Q: The target is competence protein ComFB from Alteromonadaceae, with this sequence: MRLSEEIHNFTEFLLGEQIHALEIHKRCDLDTLQDLCCLVLNRLPPRYIRHDVDVLSAISDAEREQLVEKTKVAIEESLKFLEQDRRQAPRD

The starting minibinder is: HLNLSKPAARAALREIFREARRLARRGERSDEAFDRLAEQIARTVVSAPELNERLLVQLLHYVAHLFGSEFEDHADEQAEVYRRRFREARQ

Backbone model:
């Protein structure tokens, strides 16, 4: 069920941006990347918004840098978890 | 050319992103559609002195977010082009 085309998770956008910037999609197969995304999104607070352009233009450089850093930390922690999980219960 | 206030630039960007969401919803996503949106976004941001290069690049990647992950490489290419043009315009 789709609730609304006008509701966006800003945290999901930030995650996608960092995956691309850090080239994580080149270091992981698709299944691992999808598991990573789930882990990161579950570790970060969601930020559901309707007015994406207003949020993007109003966010200060300092606030954006803080959000980016939190996202990077969550990625790092999730990658470590996936490496441990693969050793205990490997996938593919 | 025009010195857009921050609110006026946001209003213009809202209209551009209304179109981007409409194209994405209808599946009318192409490099050509991306490039048309990118040019409009770039002109708006360059015209607003309170907006910066980081926002420009972020908005192009946001179009890729709306269009789908297959547009991420194209967004990188266009972001590089427009970042260079932005720096030249603001010199």
């Amino acid at each position: 069920m789709r609730l609304s085309e006008e509701i966006h998770n800003f945290t999901e956008f930030l995650l996608g941006e960092q995956i691309h910037a850090l080239e994580i999609h080149k270091r992981c197969d698709l299944d691992t990347l999808q598991d990573l995304c789930c882990l990161v999104l579950n570790r970060l607070p969601p930020r559901y918004i309707r007015h994406d352009v207003d949020v993007l233009s109003a966010i200060s450089d300092a606030e954006r840098e803080q959000l980016v850093e939190k996202t990077k930390v969550a990625i790092e922690e999730s990658l470590k978890f996936l490496e441990q999980d693969r050793r205990q219960a490997p996938r593919d | 050319h025009l010195n857009l206030s921050k609110p006026a630039a946001r209003a213009a960007l809202r209209e551009i992103f209304r179109e981007a969401r409409r194209l994405a919803r209808r599946g009318e996503r192409s490099d050509e559609a991306f490039d048309r949106l990118a040019e409009q976004i770039a002109r708006t941001v360059v015209s607003a002195p309170e907006l910066n290069e980081r926002l420009l690049v972020q908005l192009l990647h946001y179009v890729a977010h709306l269009f789908g992950s297959e547009f991420e490489d194209h967004a990188d290419e266009q972001a590089e082009v427009y970042r260079r043009r932005f720096r030249e315009a603001r010199q």

A: Every structure and outcome here is a computed prediction, not a laboratory measurement.

Q: The first round makes Q58D, in the binder's third helix. How does it fare?

A: It ranks far better and becomes the baseline. Q58 lies against the target's F13, L56 and R64, hydrogen bonding to R64. The shorter aspartate concentrates on R64 and forms a salt bridge, so pairing opposite charges is a plausible source of the gain. Elsewhere, binder R14 gains a hydrogen bond to target H51, and binder H61 meets target E17.

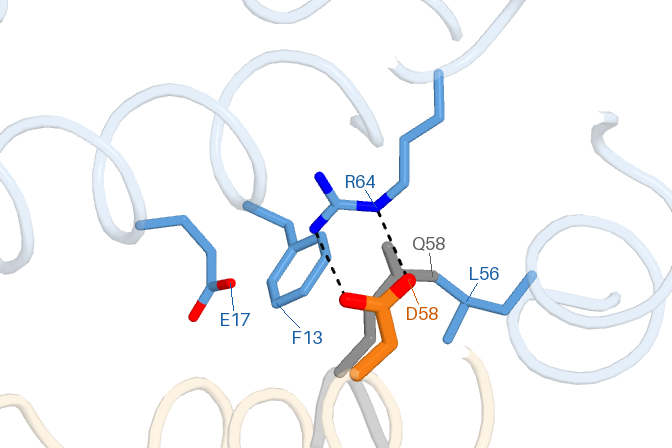
Q58D, with the old side chain in gray, the new one in orange, and target residues F13, E17, L56 and R64 in blue. Dashes in these pictures mark polar contacts in a single prediction; the text follows the consensus of the predictions, so the two can differ.

Q: With D58 kept, what about L13S/L59R/D76E, in helices 1, 3 and 4?

A: Predicted binding is greatly reduced. S13 still touches target V53, but offers less nonpolar surface than leucine. R59 trades leucine's contact with target L56 for one with V53 and a hydrogen bond to S57. E76 loses aspartate's hydrogen bond to target H20. Putting polar groups against a hydrophobic patch may be costly, though no single change can be blamed.

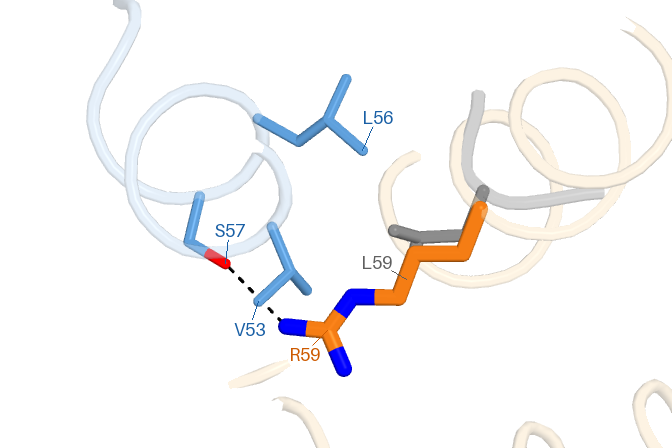
L59R beside target residues V53, L56 and S57.

Q: What happens with Y62P/H65F/L66I, all in helix 3?

A: The design comes out behind in the prediction. P62 keeps tyrosine's contacts with target F13 and L56 but loses D52, hydrogen bond included. F65 adds target G16 to histidine's E12 and F13, and I66 reaches F13 where leucine has no steady partner. The binder also shifts on the target. Proline tends to disrupt helices, which may outweigh the added contacts.

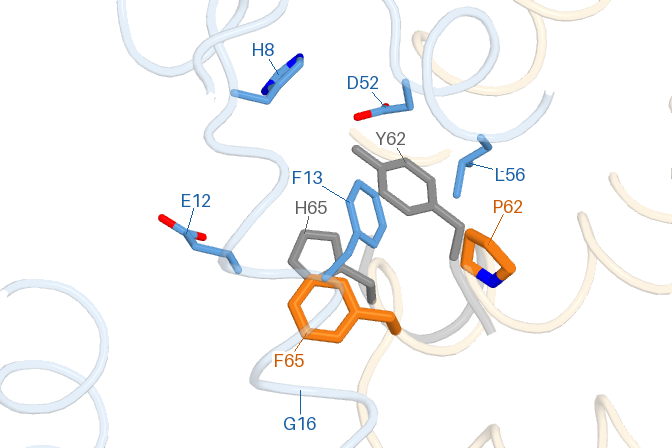
Y62P and H65F with target residues H8, E12, F13, G16, D52 and L56.

Q: And H65V by itself?

A: That is a far poorer predicted binder. H65 rests against both E12 and F13 of the target, whereas valine reaches only F13. The site seems to suit a longer, partly polar side chain that can span an acidic residue and an aromatic one.

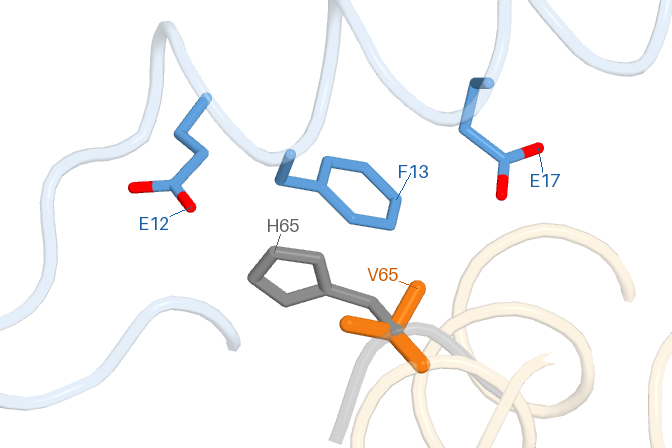
H65V near target residues E12, F13 and E17.

Q: How does H61M do, one helical turn earlier?

A: It ranks much lower. Histidine sits against target E17, while methionine only grazes E17 and F13, and binder D58 fits less closely against target R64. A polar ring probably makes a better neighbor for the glutamate than a flexible, nonpolar chain does.

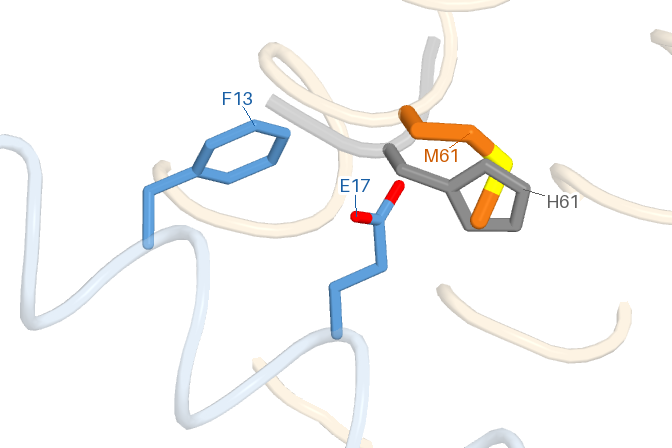
H61M with target residues F13 and E17.

Q: What does L55Q/Y62K/D76S do, across helices 3 and 4?

A: It ranks worse than the baseline. Q55 gives up leucine's contact with target L56 and hydrogen bonds to the backbone of target S57. K62 keeps tyrosine's neighbors and forms a salt bridge with target D52, but binder R21 loses its own bridge to that residue. S76 drops the hydrogen bond to target H20. The new polar links apparently fail to repay those losses.

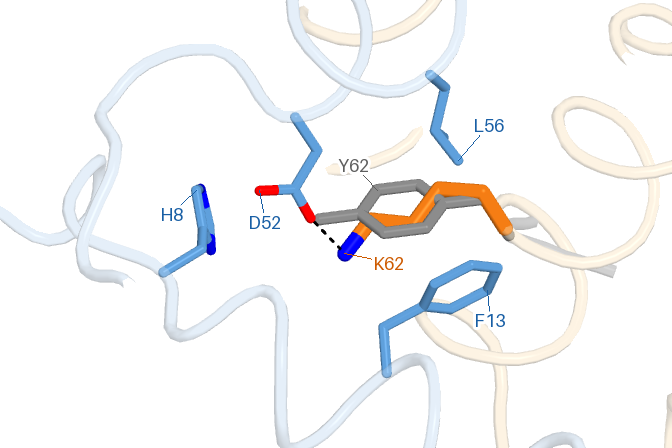
Y62K among target residues H8, F13, D52 and L56.

Q: What about N52Y, in the binder loop before helix 3?

A: It comes out far behind in the prediction. Asparagine only brushes target D61, and tyrosine finds no steady partner. Binder R14 loses touch with target H51, and binder D58 sits less snugly on target R64, but the contacts do not really explain so large a drop.

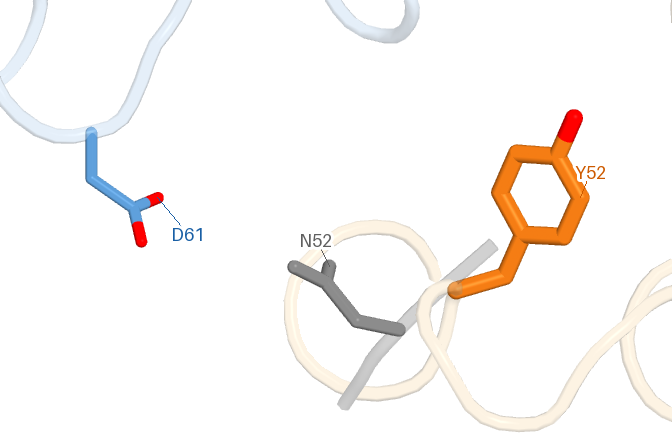
N52Y and target residue D61.

Q: And R54Y, near the start of helix 3?

A: Predicted binding is reduced. In the baseline, R54 forms a salt bridge with target D61, hydrogen bonds to the backbone of target I59, and lies against target R64 despite their shared charge. Tyrosine keeps none of this, which suggests that the site favors a long, positive side chain.

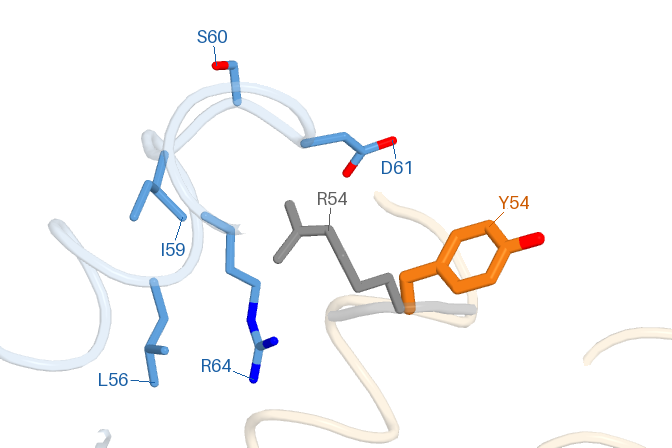
R54Y with target residues L56, I59, S60, D61 and R64.

Q: How does R25K/D58Y/H65Y compare, in helices 1 and 3?

A: It ranks far worse. K25 gains a salt bridge with target E5, which arginine scarcely reaches. However, Y58 replaces the salt bridge to target R64 with a hydrogen bond, and Y65 keeps target F13 but loses E12. That last loss echoes H65V, although this round cannot separate the three effects.

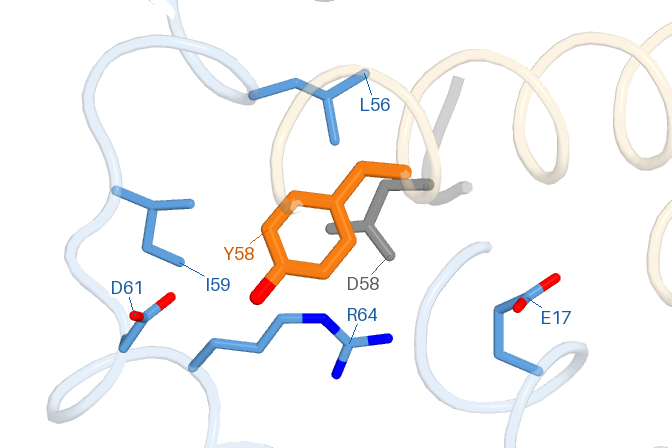
D58Y alongside target residues E17, L56, I59, D61 and R64.

Q: What comes of R14Y/L55V/H65V, in the same two helices?

A: The result is a much poorer predicted binder. Y14 touches target V53 and hydrogen bonds to D54, but arginine's salt bridge to D54 and its contact with target H51 are gone. V55 loses target L56, and V65 again loses target E12. Since H65V alone causes a large drop, the cost of the other two is unclear.

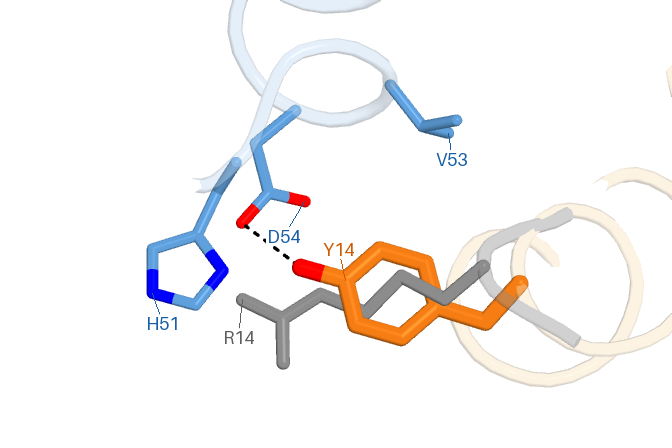
R14Y facing target residues H51, V53 and D54.

Q: Back at binder position 54, what does R54K do?

A: It ranks lower. Lysine preserves the salt bridge with target D61 but loses the hydrogen bond to the I59 backbone and the contact with R64. Taken with R54Y, this implies that charge alone is not enough. Arginine's broad guanidinium group can serve a carboxylate and a backbone carbonyl at once.

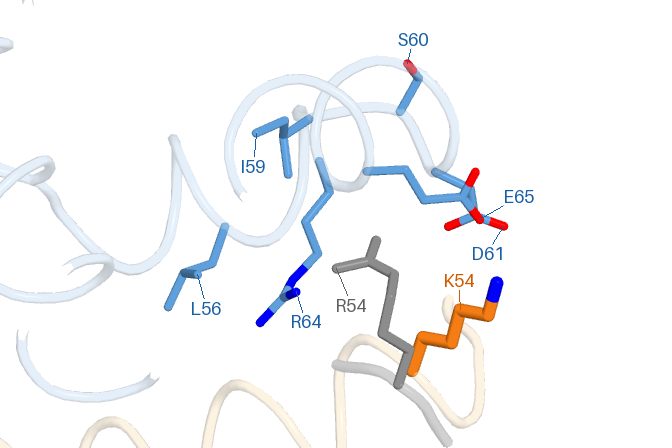
R54K with target residues L56, I59, S60, D61, R64 and E65.

Q: And R10L/D58N/E72L, in helices 1, 3 and 4?

A: Predicted binding is essentially unchanged, so the baseline stays. L10 loses arginine's hydrogen bond to target S57, and N58 loses the salt bridge to target R64. L72 still touches target H20 while removing a negative charge from beside target E17. Relief of that repulsion may offset the lost bonds, or each effect may simply be small.

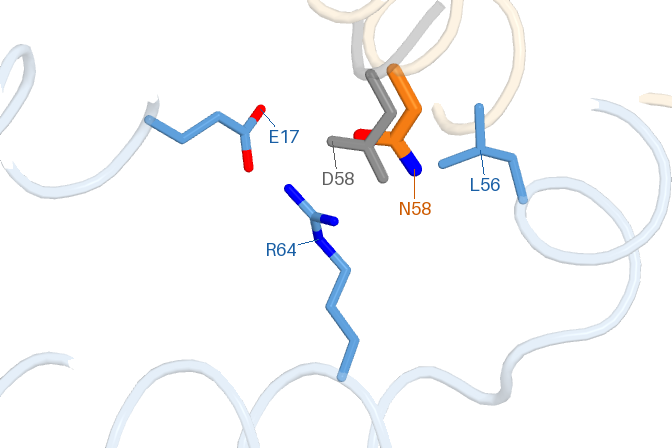
D58N near target residues E17, L56 and R64.

Q: What about E72W alone, in helix 4?

A: It comes out far ahead in the prediction and joins D58 in the baseline. Glutamate touches target H20 but sits near the like-charged E17. Tryptophan is neutral and spreads across target G16, E17 and H20, while binder H61 moves from target E17 to F13. Both charge removal and broader coverage could contribute. The hydrogen bond from binder R14 to target H51 disappears here too, so its loss is a weak explanation for earlier drops.

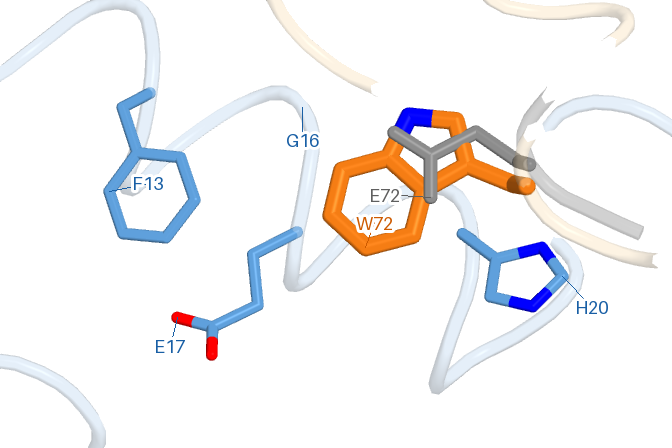
E72W beside target residues F13, G16, E17 and H20.

Q: From that baseline, how does K6I/R10D/W72T fare, in helices 1 and 4?

A: Predicted binding is sharply reduced. K6 and R10 both hydrogen bond to target S57, and neither replacement does. Threonine retains only H20 among tryptophan's target partners. D10 also brings a negative charge toward a largely acidic surface, which may hurt, but the round does not isolate any one cause.

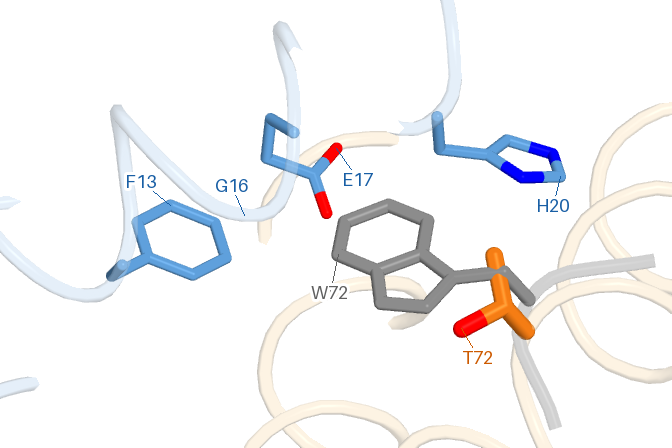
W72T with target residues F13, G16, E17 and H20.

Q: What happens with R10L/F17M/L66I, in helices 1 and 3?

A: It ranks higher, and all three changes enter the baseline. L10 exchanges the hydrogen bond to target S57 for nonpolar contact with V53. M17 lies against target D52, where phenylalanine lies against V53, and I66 makes a faint new contact with D52. Binder R21 gains a hydrogen bond to target H8, while binder K6 and Y62 lose theirs to S57 and D52. A better overall fit around target D52 and V53 is plausible, but the credit belongs to the set.

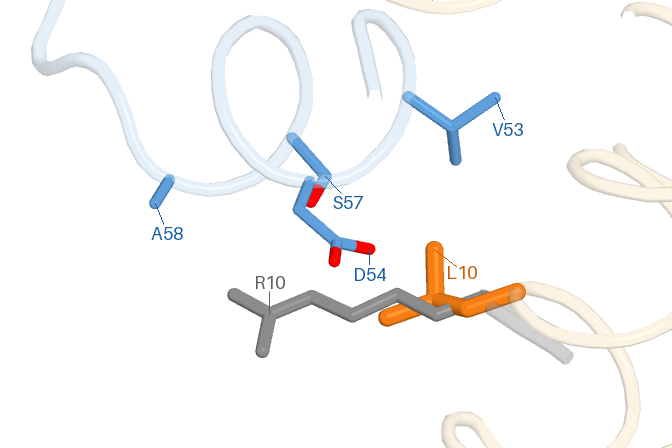
R10L among target residues V53, D54, S57 and A58.

Q: And W72N on that design?

A: It ranks about the same, and W72 is retained. Tryptophan now covers target F13, G16, E17 and H20, whereas asparagine touches only H20, and binder H61 returns from target F13 to E17. Because a small neutral residue does about as well, the gain from E72W may owe more to removing the negative charge than to adding the large ring.

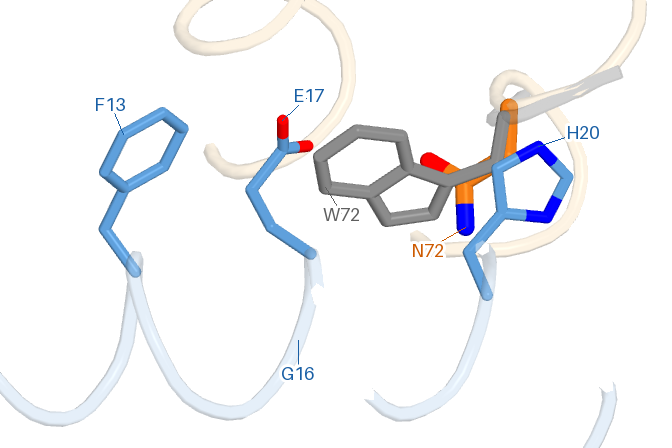
W72N alongside target residues F13, G16, E17 and H20.

Q: Which design is best overall?

A: The one carrying R10L/F17M/Q58D/L66I/E72W. It ranks far better than the start, and its interface is predicted with confidence. Its sequence is: HLNLSKPAALAALREIMREARRLARRGERSDEAFDRLAEQIARTVVSAPELNERLLVDLLHYVAHIFGSEFWDHADEQAEVYRRRFREARQ

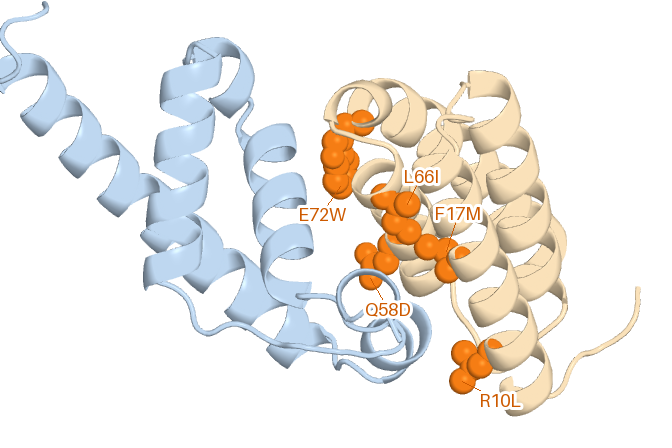
The whole final complex, with the target in pale blue, the binder in pale orange, and side chains that differ from the start as orange spheres.

Q: So what does this target want from a binder?

A: The predictions favor a nonpolar center ringed by complementary charges. Binder L10, L13 and L59 gather around target V53, while L55 and Y62 cover target L56. The rings of binder H61, Y62 and H65 meet target F13, with H65 also reaching E12.

Around that center, binder R14, R21, R25 and R54 pair with the target's D54, D52, E5 and D61, respectively. Position 54 does best with arginine, which also bonds to the target backbone. Aspartate is favored over glutamine at 58, opposite target R64, and binder D76 hydrogen bonds to target H20. Position 72 appears to want a neutral side chain, with tryptophan and asparagine ranking alike.

The clearest things to avoid are a negative charge at 72, valine at 65, methionine at 61, tyrosine at 52, and lysine or tyrosine at 54. With less certainty, since they appear only in combinations, the predictions also disfavor proline in helix 3 and polar replacements for the central leucines.